The starting design is a nanobody directed against an ABM domain-containing protein. Its long, acidic CDR3 lies across a surface rich in histidine and arginine, while CDR2 and several framework residues rest against the target's helices. All structures and binding changes described here are computational predictions, not observations. Residues are numbered sequentially along each chain.

Target sequence: MIVITRNMKVAKDFTNRVIEDLSHPSAVSKAEGFIRRDVLINRDAEDFDIIKMIIYWENKESLTKWHGSKEHQQGHIERHKQQKESGKEPINRKALNLTIEEYEVVYSLLAE

Starting binder sequence: EVQLVESGGGLVQPGRSLTLSCAASGFISKLYGIGWYRQAPGKQRELVAAIIFGTPFYIDSVRGRFTISRDNAKNSIYLQMNSLRPEDTALYYCARDFDDDIVLDDDDYWGQGTQVTVSS

In silico complex, binder last:
Amino acid sequence: MIVITRNMKVAKDFTNRVIEDLSHPSAVSKAEGFIRRDVLINRDAEDFDIIKMIIYWENKESLTKWHGSKEHQQGHIERHKQQKESGKEPINRKALNLTIEEYEVVYSLLAE
Amino acid sequence: EVQLVESGGGLVQPGRSLTLSCAASGFISKLYGIGWYRQAPGKQRELVAAIIFGTPFYIDSVRGRFTISRDNAKNSIYLQMNSLRPEDTALYYCARDFDDDIVLDDDDYWGQGTQVTVSS
């Protein structure tokens, strides 16, 4: 089991727009080996928020297969089309301060 | 900021080979994906090949003919294209692997591209 983290540091007046963009259904929910995706927020700082997306995959092969899939590419194309049609400003990547990390899950304790 | 610059395109006859290069101007070696996309006239962009966490991936139409590789010391990725066919004619783009969770401007994903034309 692997975990991908997508870590963002965004200005407070931008936070709601980023959360809105991240909080949509995705074809990834049907992908083989996808387990779970959470969007987390920490609002403690005065002038920025921390947004973290935690994505659980059974293995790296499943993650790679998803990223190379037609479903992933088609989903990306369709979301870009919807963004242009909506009239909303696109998100500038620099405004996200995005970092991505990969972890191997070495132990899990689950509720019974 | 990362900038990606494609090169190595050209006009070649069917069955010949080309090597495409993509030079990056910033830190990308730890990103979980980077790859090659192509767009033929009147068609949508399609993934061709990618390296995702060090693992290469290819679409079926190029598997066995194209090889993607990465040189971390030169901060570059390459696409070796062998046995080229007329249907490989396209504008080829190097792009960081993108996640469809956040929609960015097209200018944040794509460079200018390098043209590959396969004709007799």
């Amino acid at each position: 089991m692997i975990v991908i983290t997508r870590n963002m540091k965004v200005a407070k007046d931008f936070t709601n727009r980023v959360i809105e963009d991240l909080s949509h259904p995705s074809a990834v929910s049907k992908a083989e080996g996808f387990i779970r995706r959470d969007v987390l927020i920490n609002r403690d700082a005065e002038d920025f928020d921390i947004i973290k997306m935690i994505i659980y995959w059974e293995n790296k092969e499943s993650l790679t297969k998803w990223h190379g899939s037609k479903e992933h590419q088609q989903g990306h194309i369709e979301r870009h089309k919807q963004q242009k049609e909506s009239g909303k400003e696109p998100i500038n990547r620099k405004a996200l301060n995005l970092t991505i990390e990969e972890y191997e899950v070495v132990y899990s304790l689950l509720a019974e | 900021e990362v900038q990606l610059v494609e090169s190595g395109g050209g006009l070649v006859q069917p069955g010949r080979s080309l090597t495409l290069s993509c030079a990056a101007s910033g830190f990308i070696s730890k990103l979980y994906g980077i790859g090659w996309y192509r767009q033929a006239p009147g068609k949508q962009r399609e993934l061709v090949a990618a390296i995702i966490f060090g693992t290469p991936f290819y679409i079926d139409s190029v598997r066995g003919r194209f090889t993607i590789s990465r040189d971390n010391a030169k901060n570059s990725i390459y696409l070796q294209m062998n046995s080229l066919r007329p249907e490989d004619t396209a504008l080829y783009y190097c792009a960081r692997d993108f996640d469809d969770d956040i929609v960015l401007d097209d200018d944040d994903y794509w460079g200018q591209g390098t043209q590959v034309t396969v004709s007799s």

Trial 1 makes the mutation F53→L in CDR2, where the phenylalanine contacts target K60, L63 and E102. Its predicted effect on binding is essentially nil relative to the parent sequence, meaning the best design so far, which stays unchanged. Leucine meets target I4 and E102 and forms a backbone hydrogen bond with target K60, suggesting that an aromatic ring is dispensable here.

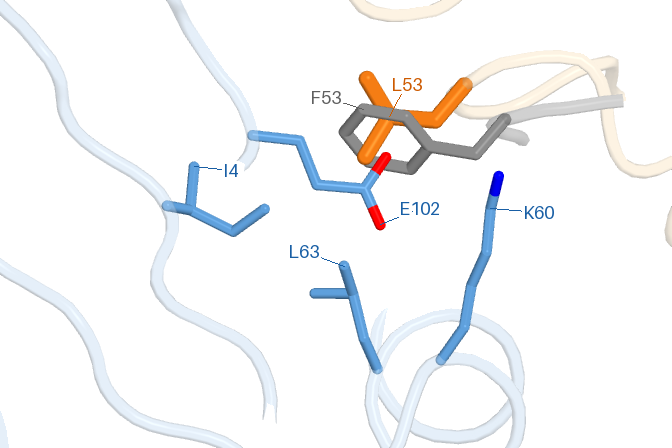
F53→L is shown near target I4, K60, L63 and E102, with the old side chain gray, the new one orange and target residues blue. These views use one predicted model apiece and draw its polar contacts as dashes; the text follows the consensus of the predictions, so the two can differ.

Trial 2 combines F53→L with I52→S, replacing a CDR2 isoleucine that rests on target T64 and H67. One would expect this variant to bind more weakly than the parent sequence, and it is dropped. It has no reliable modelled placement. Since F53→L alone is neutral, the likely cause is the loss of isoleucine's hydrophobic bulk against the target helix.

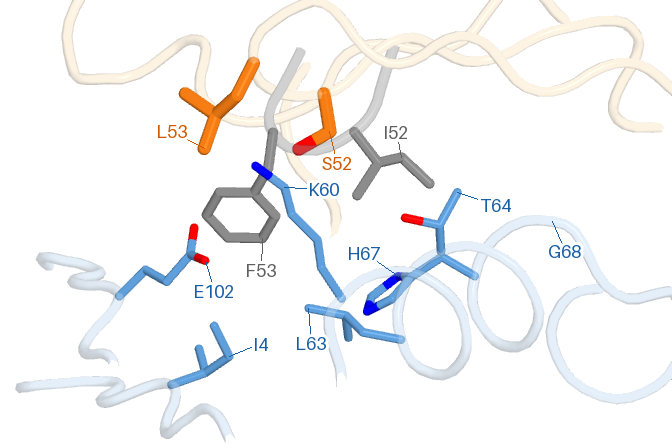
I52→S and F53→L are overlaid on the parent pose beside target K60, L63, T64 and H67.

Trial 3 introduces D101→K in CDR3. The aspartate forms salt bridges with target R6 and R37 and touches target M53. The variant should bind less avidly than the parent sequence, according to the prediction, and is not kept. Its contacts are uncertain, but lysine would plausibly be repelled by the arginines that attract aspartate.

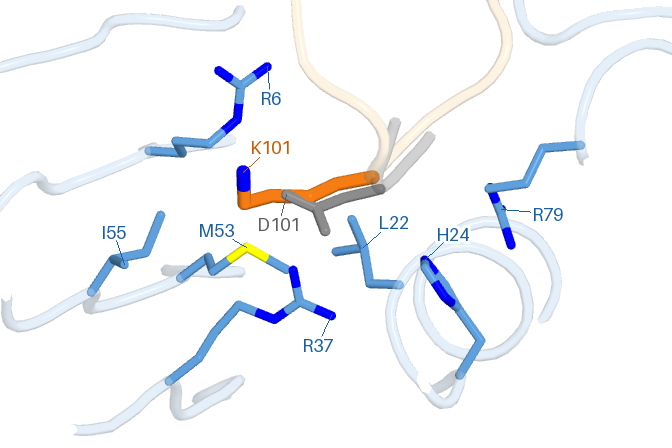
D101→K is shown among target R6, H24, R37 and M53.

Trial 4 tests T55→G at a CDR2 position that only grazes target K60. Binding is expected to decrease relative to the parent sequence, which is retained. No dependable pose emerges, and so faint a contact does not explain the loss. Glycine may make the loop too flexible.

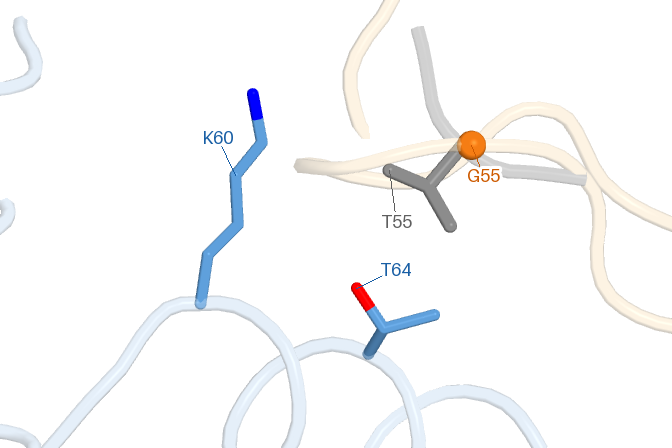
T55→G is overlaid on the parent pose near target K60 and T64.

Trial 5 makes F98→S in CDR3, where phenylalanine lies against target H76 and has a backbone hydrogen bond to target H72. The predicted effect is improved binding, and the variant becomes the parent sequence. Serine preserves those contacts and adds a backbone hydrogen bond to target H76. Further along, binder D105 engages target I91 and N92, and binder D107 reaches target H80. The smaller residue may let the whole loop settle closer.

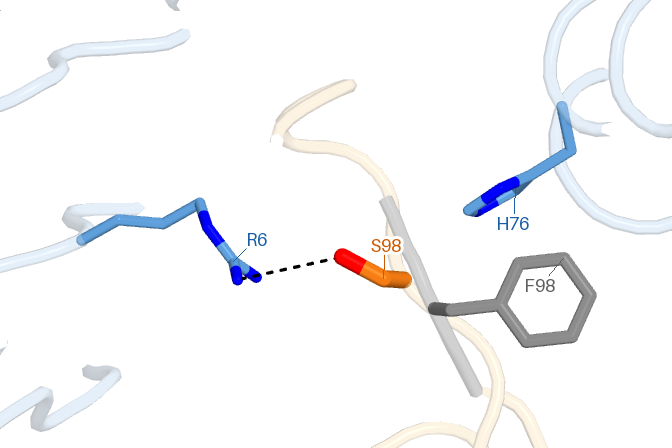
F98→S is shown with target R6 and H76.

Trial 6 applies D99→T to a CDR3 aspartate that pairs with target R6. One would expect binding just as tight as that of the parent sequence, so the mutation is not adopted. Threonine gives up the salt bridge and makes a backbone hydrogen bond to target H76, which may compensate.

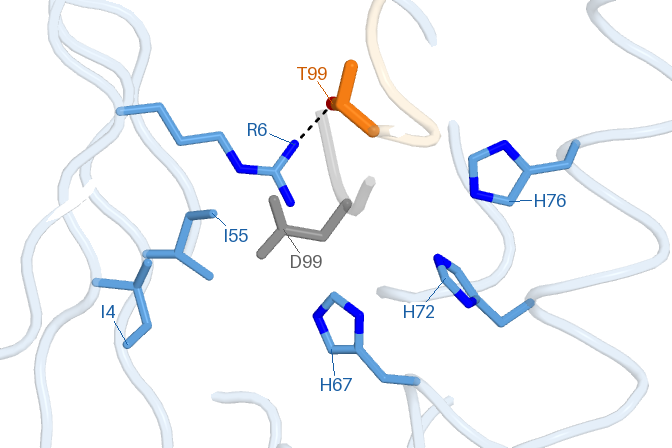
D99→T is shown near target R6, H67, H72 and H76.

Trial 7 pairs F53→H with D101→Q. Binder F53 now contacts target I4, L63, I100 and K60, while binder D101 bridges to target R37 and also meets target H24 and R79. The variant is predicted to bind far less avidly than the parent sequence and is discarded. It cannot be placed with confidence. Both a more polar ring in a hydrophobic patch and the missing negative charge could contribute, and their effects cannot be separated.

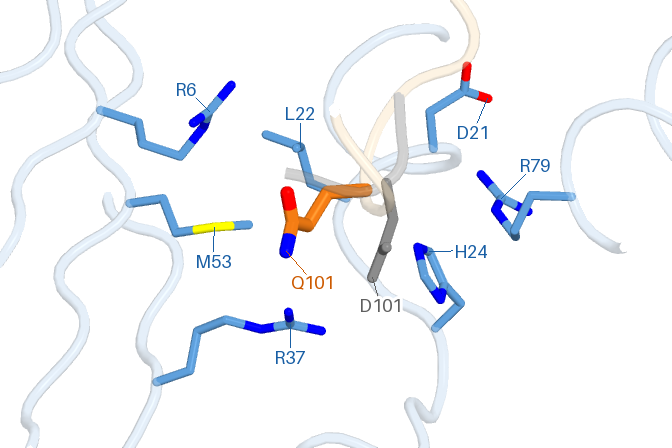
D101→Q is shown among target R6, H24, R37 and R79.

Trial 8 introduces D105→N in CDR3, where aspartate hydrogen-bonds along target I91, N92 and R93. Binding is expected to stay level with the parent sequence, which stands. Asparagine retains the bonds to the backbone of target I91 and R93 and still touches target N92, so this contact probably depends little on charge.

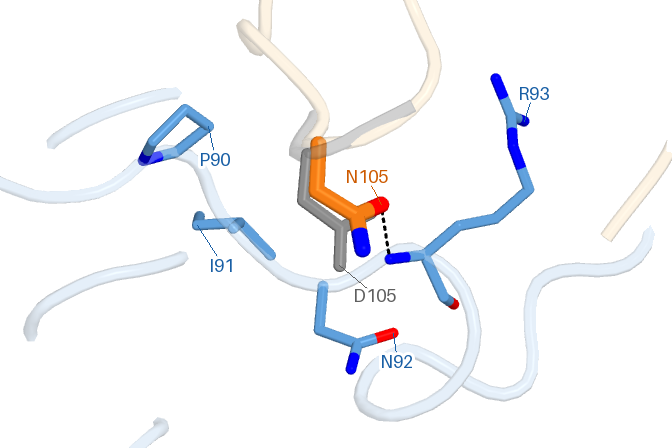
D105→N is shown alongside target P90, I91, N92 and R93.

Trial 9 tests F57→D, replacing a CDR2 ring that covers target T64 and G68. The predicted effect is a large reduction in binding relative to the parent sequence, and the mutation is rejected. No trustworthy pose is available. A glycine leaves a flat patch on a helix that suits an aromatic ring, whereas aspartate would probably shed water there without gaining a charged partner.

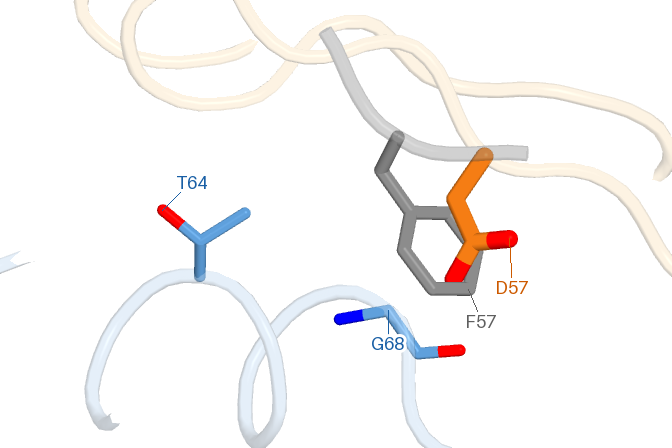
F57→D is shown against target T64 and G68.

Trial 10 combines Y32→K in CDR1 with D108→L in CDR3. The tyrosine touches target I100, and the aspartate hydrogen-bonds to target H80. One would expect this variant to bind much more tightly than the parent sequence, and both mutations are carried forward. Lysine still touches target I100, and leucine lies against target H80 and P90. Binder D97 gains a hydrogen bond to target H76 and binder I102 reaches target D21, while binder D107 leaves target H80. New nonpolar contact and less crowding of negative charge around CDR3 may both help, but neither mutation can be credited alone.

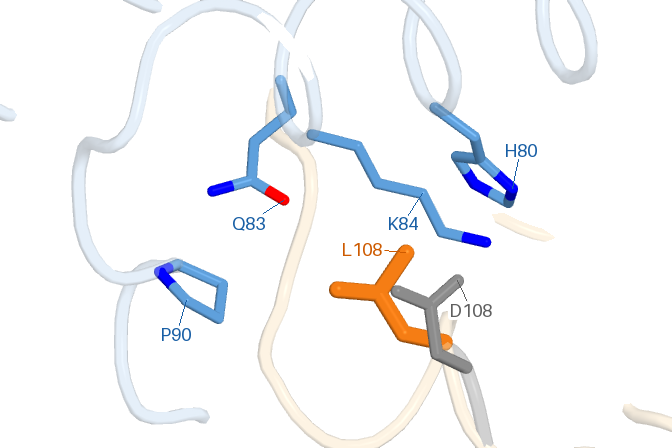
D108→L is shown near target H80, Q83, K84 and P90.

Trial 11 makes T55→S, with the threonine now resting on target T64. The variant is predicted to bind as avidly as the parent sequence and is not taken further. Serine maintains the contact, and binder F53 gains packing against target K60. Threonine's methyl group thus seems unnecessary, although the glycine result argues for keeping a side chain.

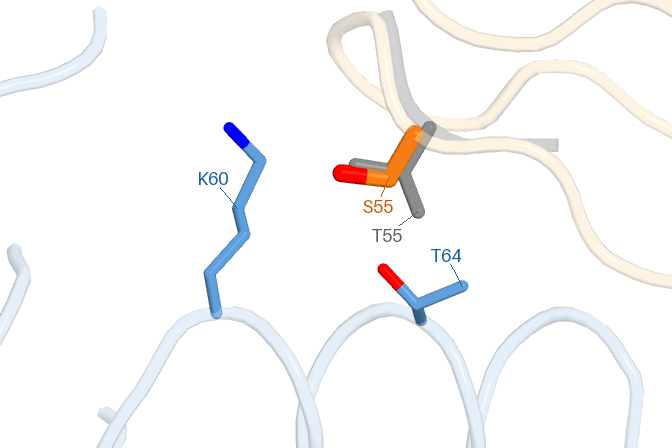
T55→S is shown beside target K60 and T64.

Trial 12 joins F57→T with D101→W. Binder F57 covers target T64 and G68, while binder D101 pairs with target R37 and contacts target L22, H24 and M53. Binding is expected to fall sharply relative to the parent sequence, which is kept. The variant's pose is unresolved. The result agrees with earlier losses at both positions and may reflect removal of the ring, replacement of a small acid by a bulky residue, or both.

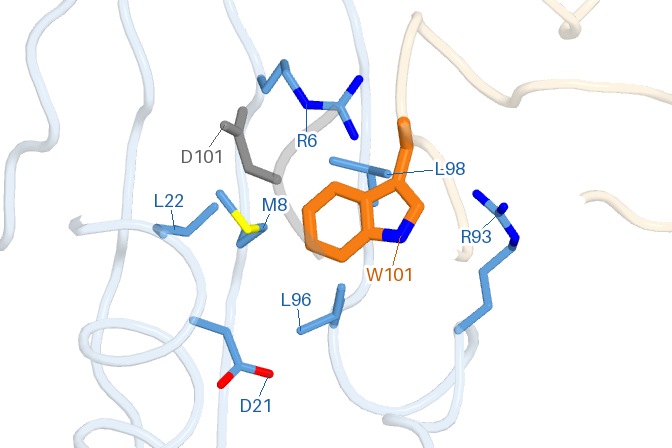
D101→W is overlaid on the parent pose near target R6, D21, L22 and L96.

Trial 13 introduces G33→T in CDR1, where glycine has no persistent target contact. The predicted effect is stronger binding, and this variant becomes the parent sequence. Threonine only brushes target H67, so direct contact hardly explains the gain. Its branched side chain may steady the backbone.

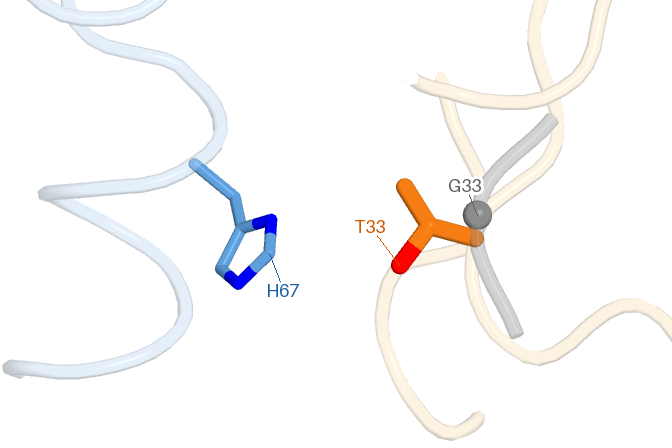
G33→T is shown with target H67.

Trial 14 tests L104→G, removing a CDR3 side chain nestled among target I91, R93 and L96. One would expect weaker binding than with the parent sequence, and leucine is retained. Glycine merely skims the target. Binder D100 and D101 gain salt bridges to target R93 and R79, respectively, while binder R96, D97 and S98 lose contacts. The new charge pairs apparently cannot make up for the lost hydrophobic anchor.

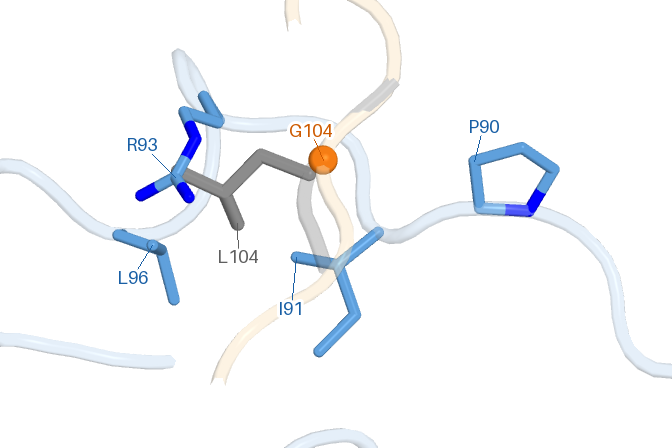
L104→G is shown among target P90, I91, R93 and L96.

Trial 15 makes F53→Y, where the ring sits against target I4, L63 and I100 and a backbone hydrogen bond links the residue to target K60. The variant is predicted to bind as avidly as the parent sequence, which remains in place. Tyrosine keeps all these contacts, while CDR3 gains some and loses others. The added hydroxyl appears tolerated but offers no evident benefit.

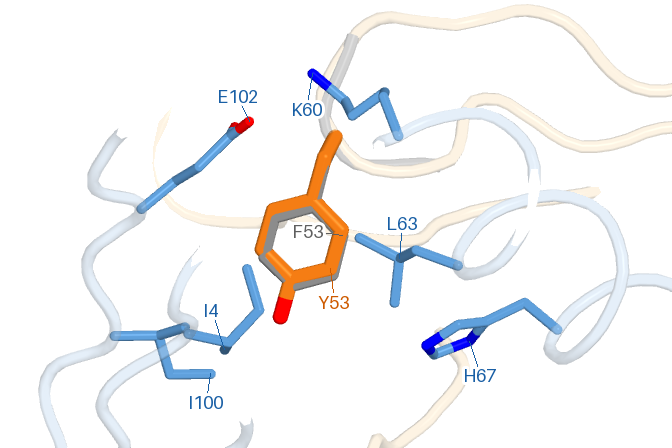
F53→Y is shown near target I4, K60, L63 and I100.

Trial 16 introduces V103→W in CDR3. Valine contacts target R79, H80 and Q83 and shares a main-chain hydrogen bond with target I91. Binding is expected to decrease relative to the parent sequence, and the mutation is set aside. Tryptophan keeps that bond and extends to target K84, K88, E89 and P90, but leaves target R79. Despite some gains elsewhere, binder D97 loses hydrogen bonds to target H67 and H72, suggesting that the large ring shifts the loop.

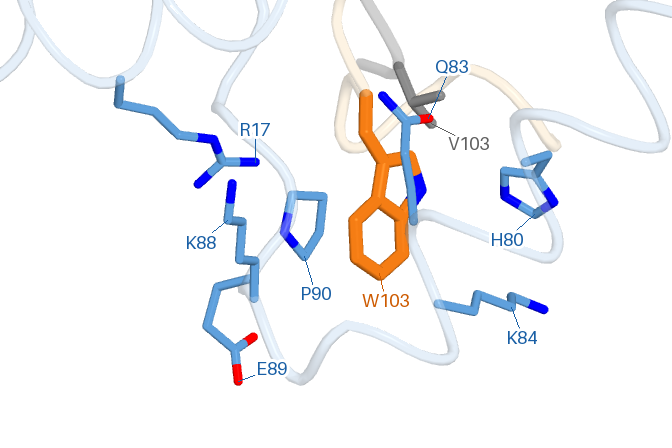
V103→W is shown beside target H80, Q83, K84, K88, E89 and P90.

The best design overall comes from trial 13 and carries Y32→K, G33→T, F98→S and D108→L. It is predicted to bind far better than the starting design, with a confidently modelled interface.

Final binder sequence: EVQLVESGGGLVQPGRSLTLSCAASGFISKLKTIGWYRQAPGKQRELVAAIIFGTPFYIDSVRGRFTISRDNAKNSIYLQMNSLRPEDTALYYCARDSDDDIVLDDDLYWGQGTQVTVSS

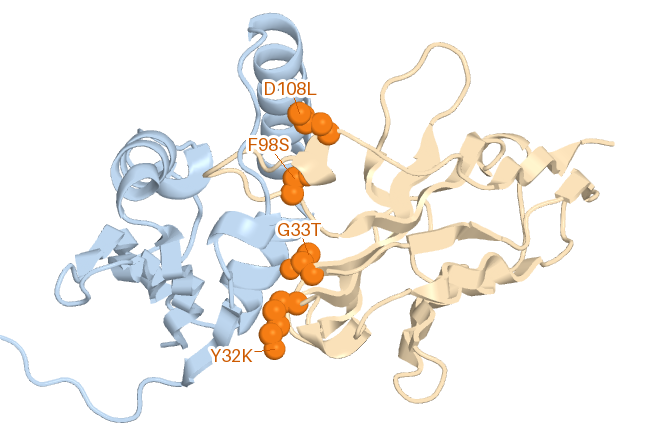
The whole final complex is shown with the target pale blue, the binder pale orange and side chains that differ from the start as orange spheres.

The predictions favor a binder whose CDR3 combines well-placed charge with fitted hydrophobic contacts. Binder D101 supplies an acid for target R37, binder D97 and the small S98 hydrogen-bond to the target's histidine-rich surface, and binder I102, V103 and L104 provide aliphatic packing. Negative charge appears optional at binder positions 99 and 105, and binder K32 and L108 are favored as a pair, along with T33. In CDR2, the predictions favor hydrophobic I52 and aromatic F57 against the target helix, with phenylalanine, leucine or tyrosine at 53 and threonine or serine at 55. The binder changes to avoid are charge reversal at 101, aspartate at 57, glycine at 55 or 104, tryptophan's bulk at 103 and, probably, a small polar residue at 52.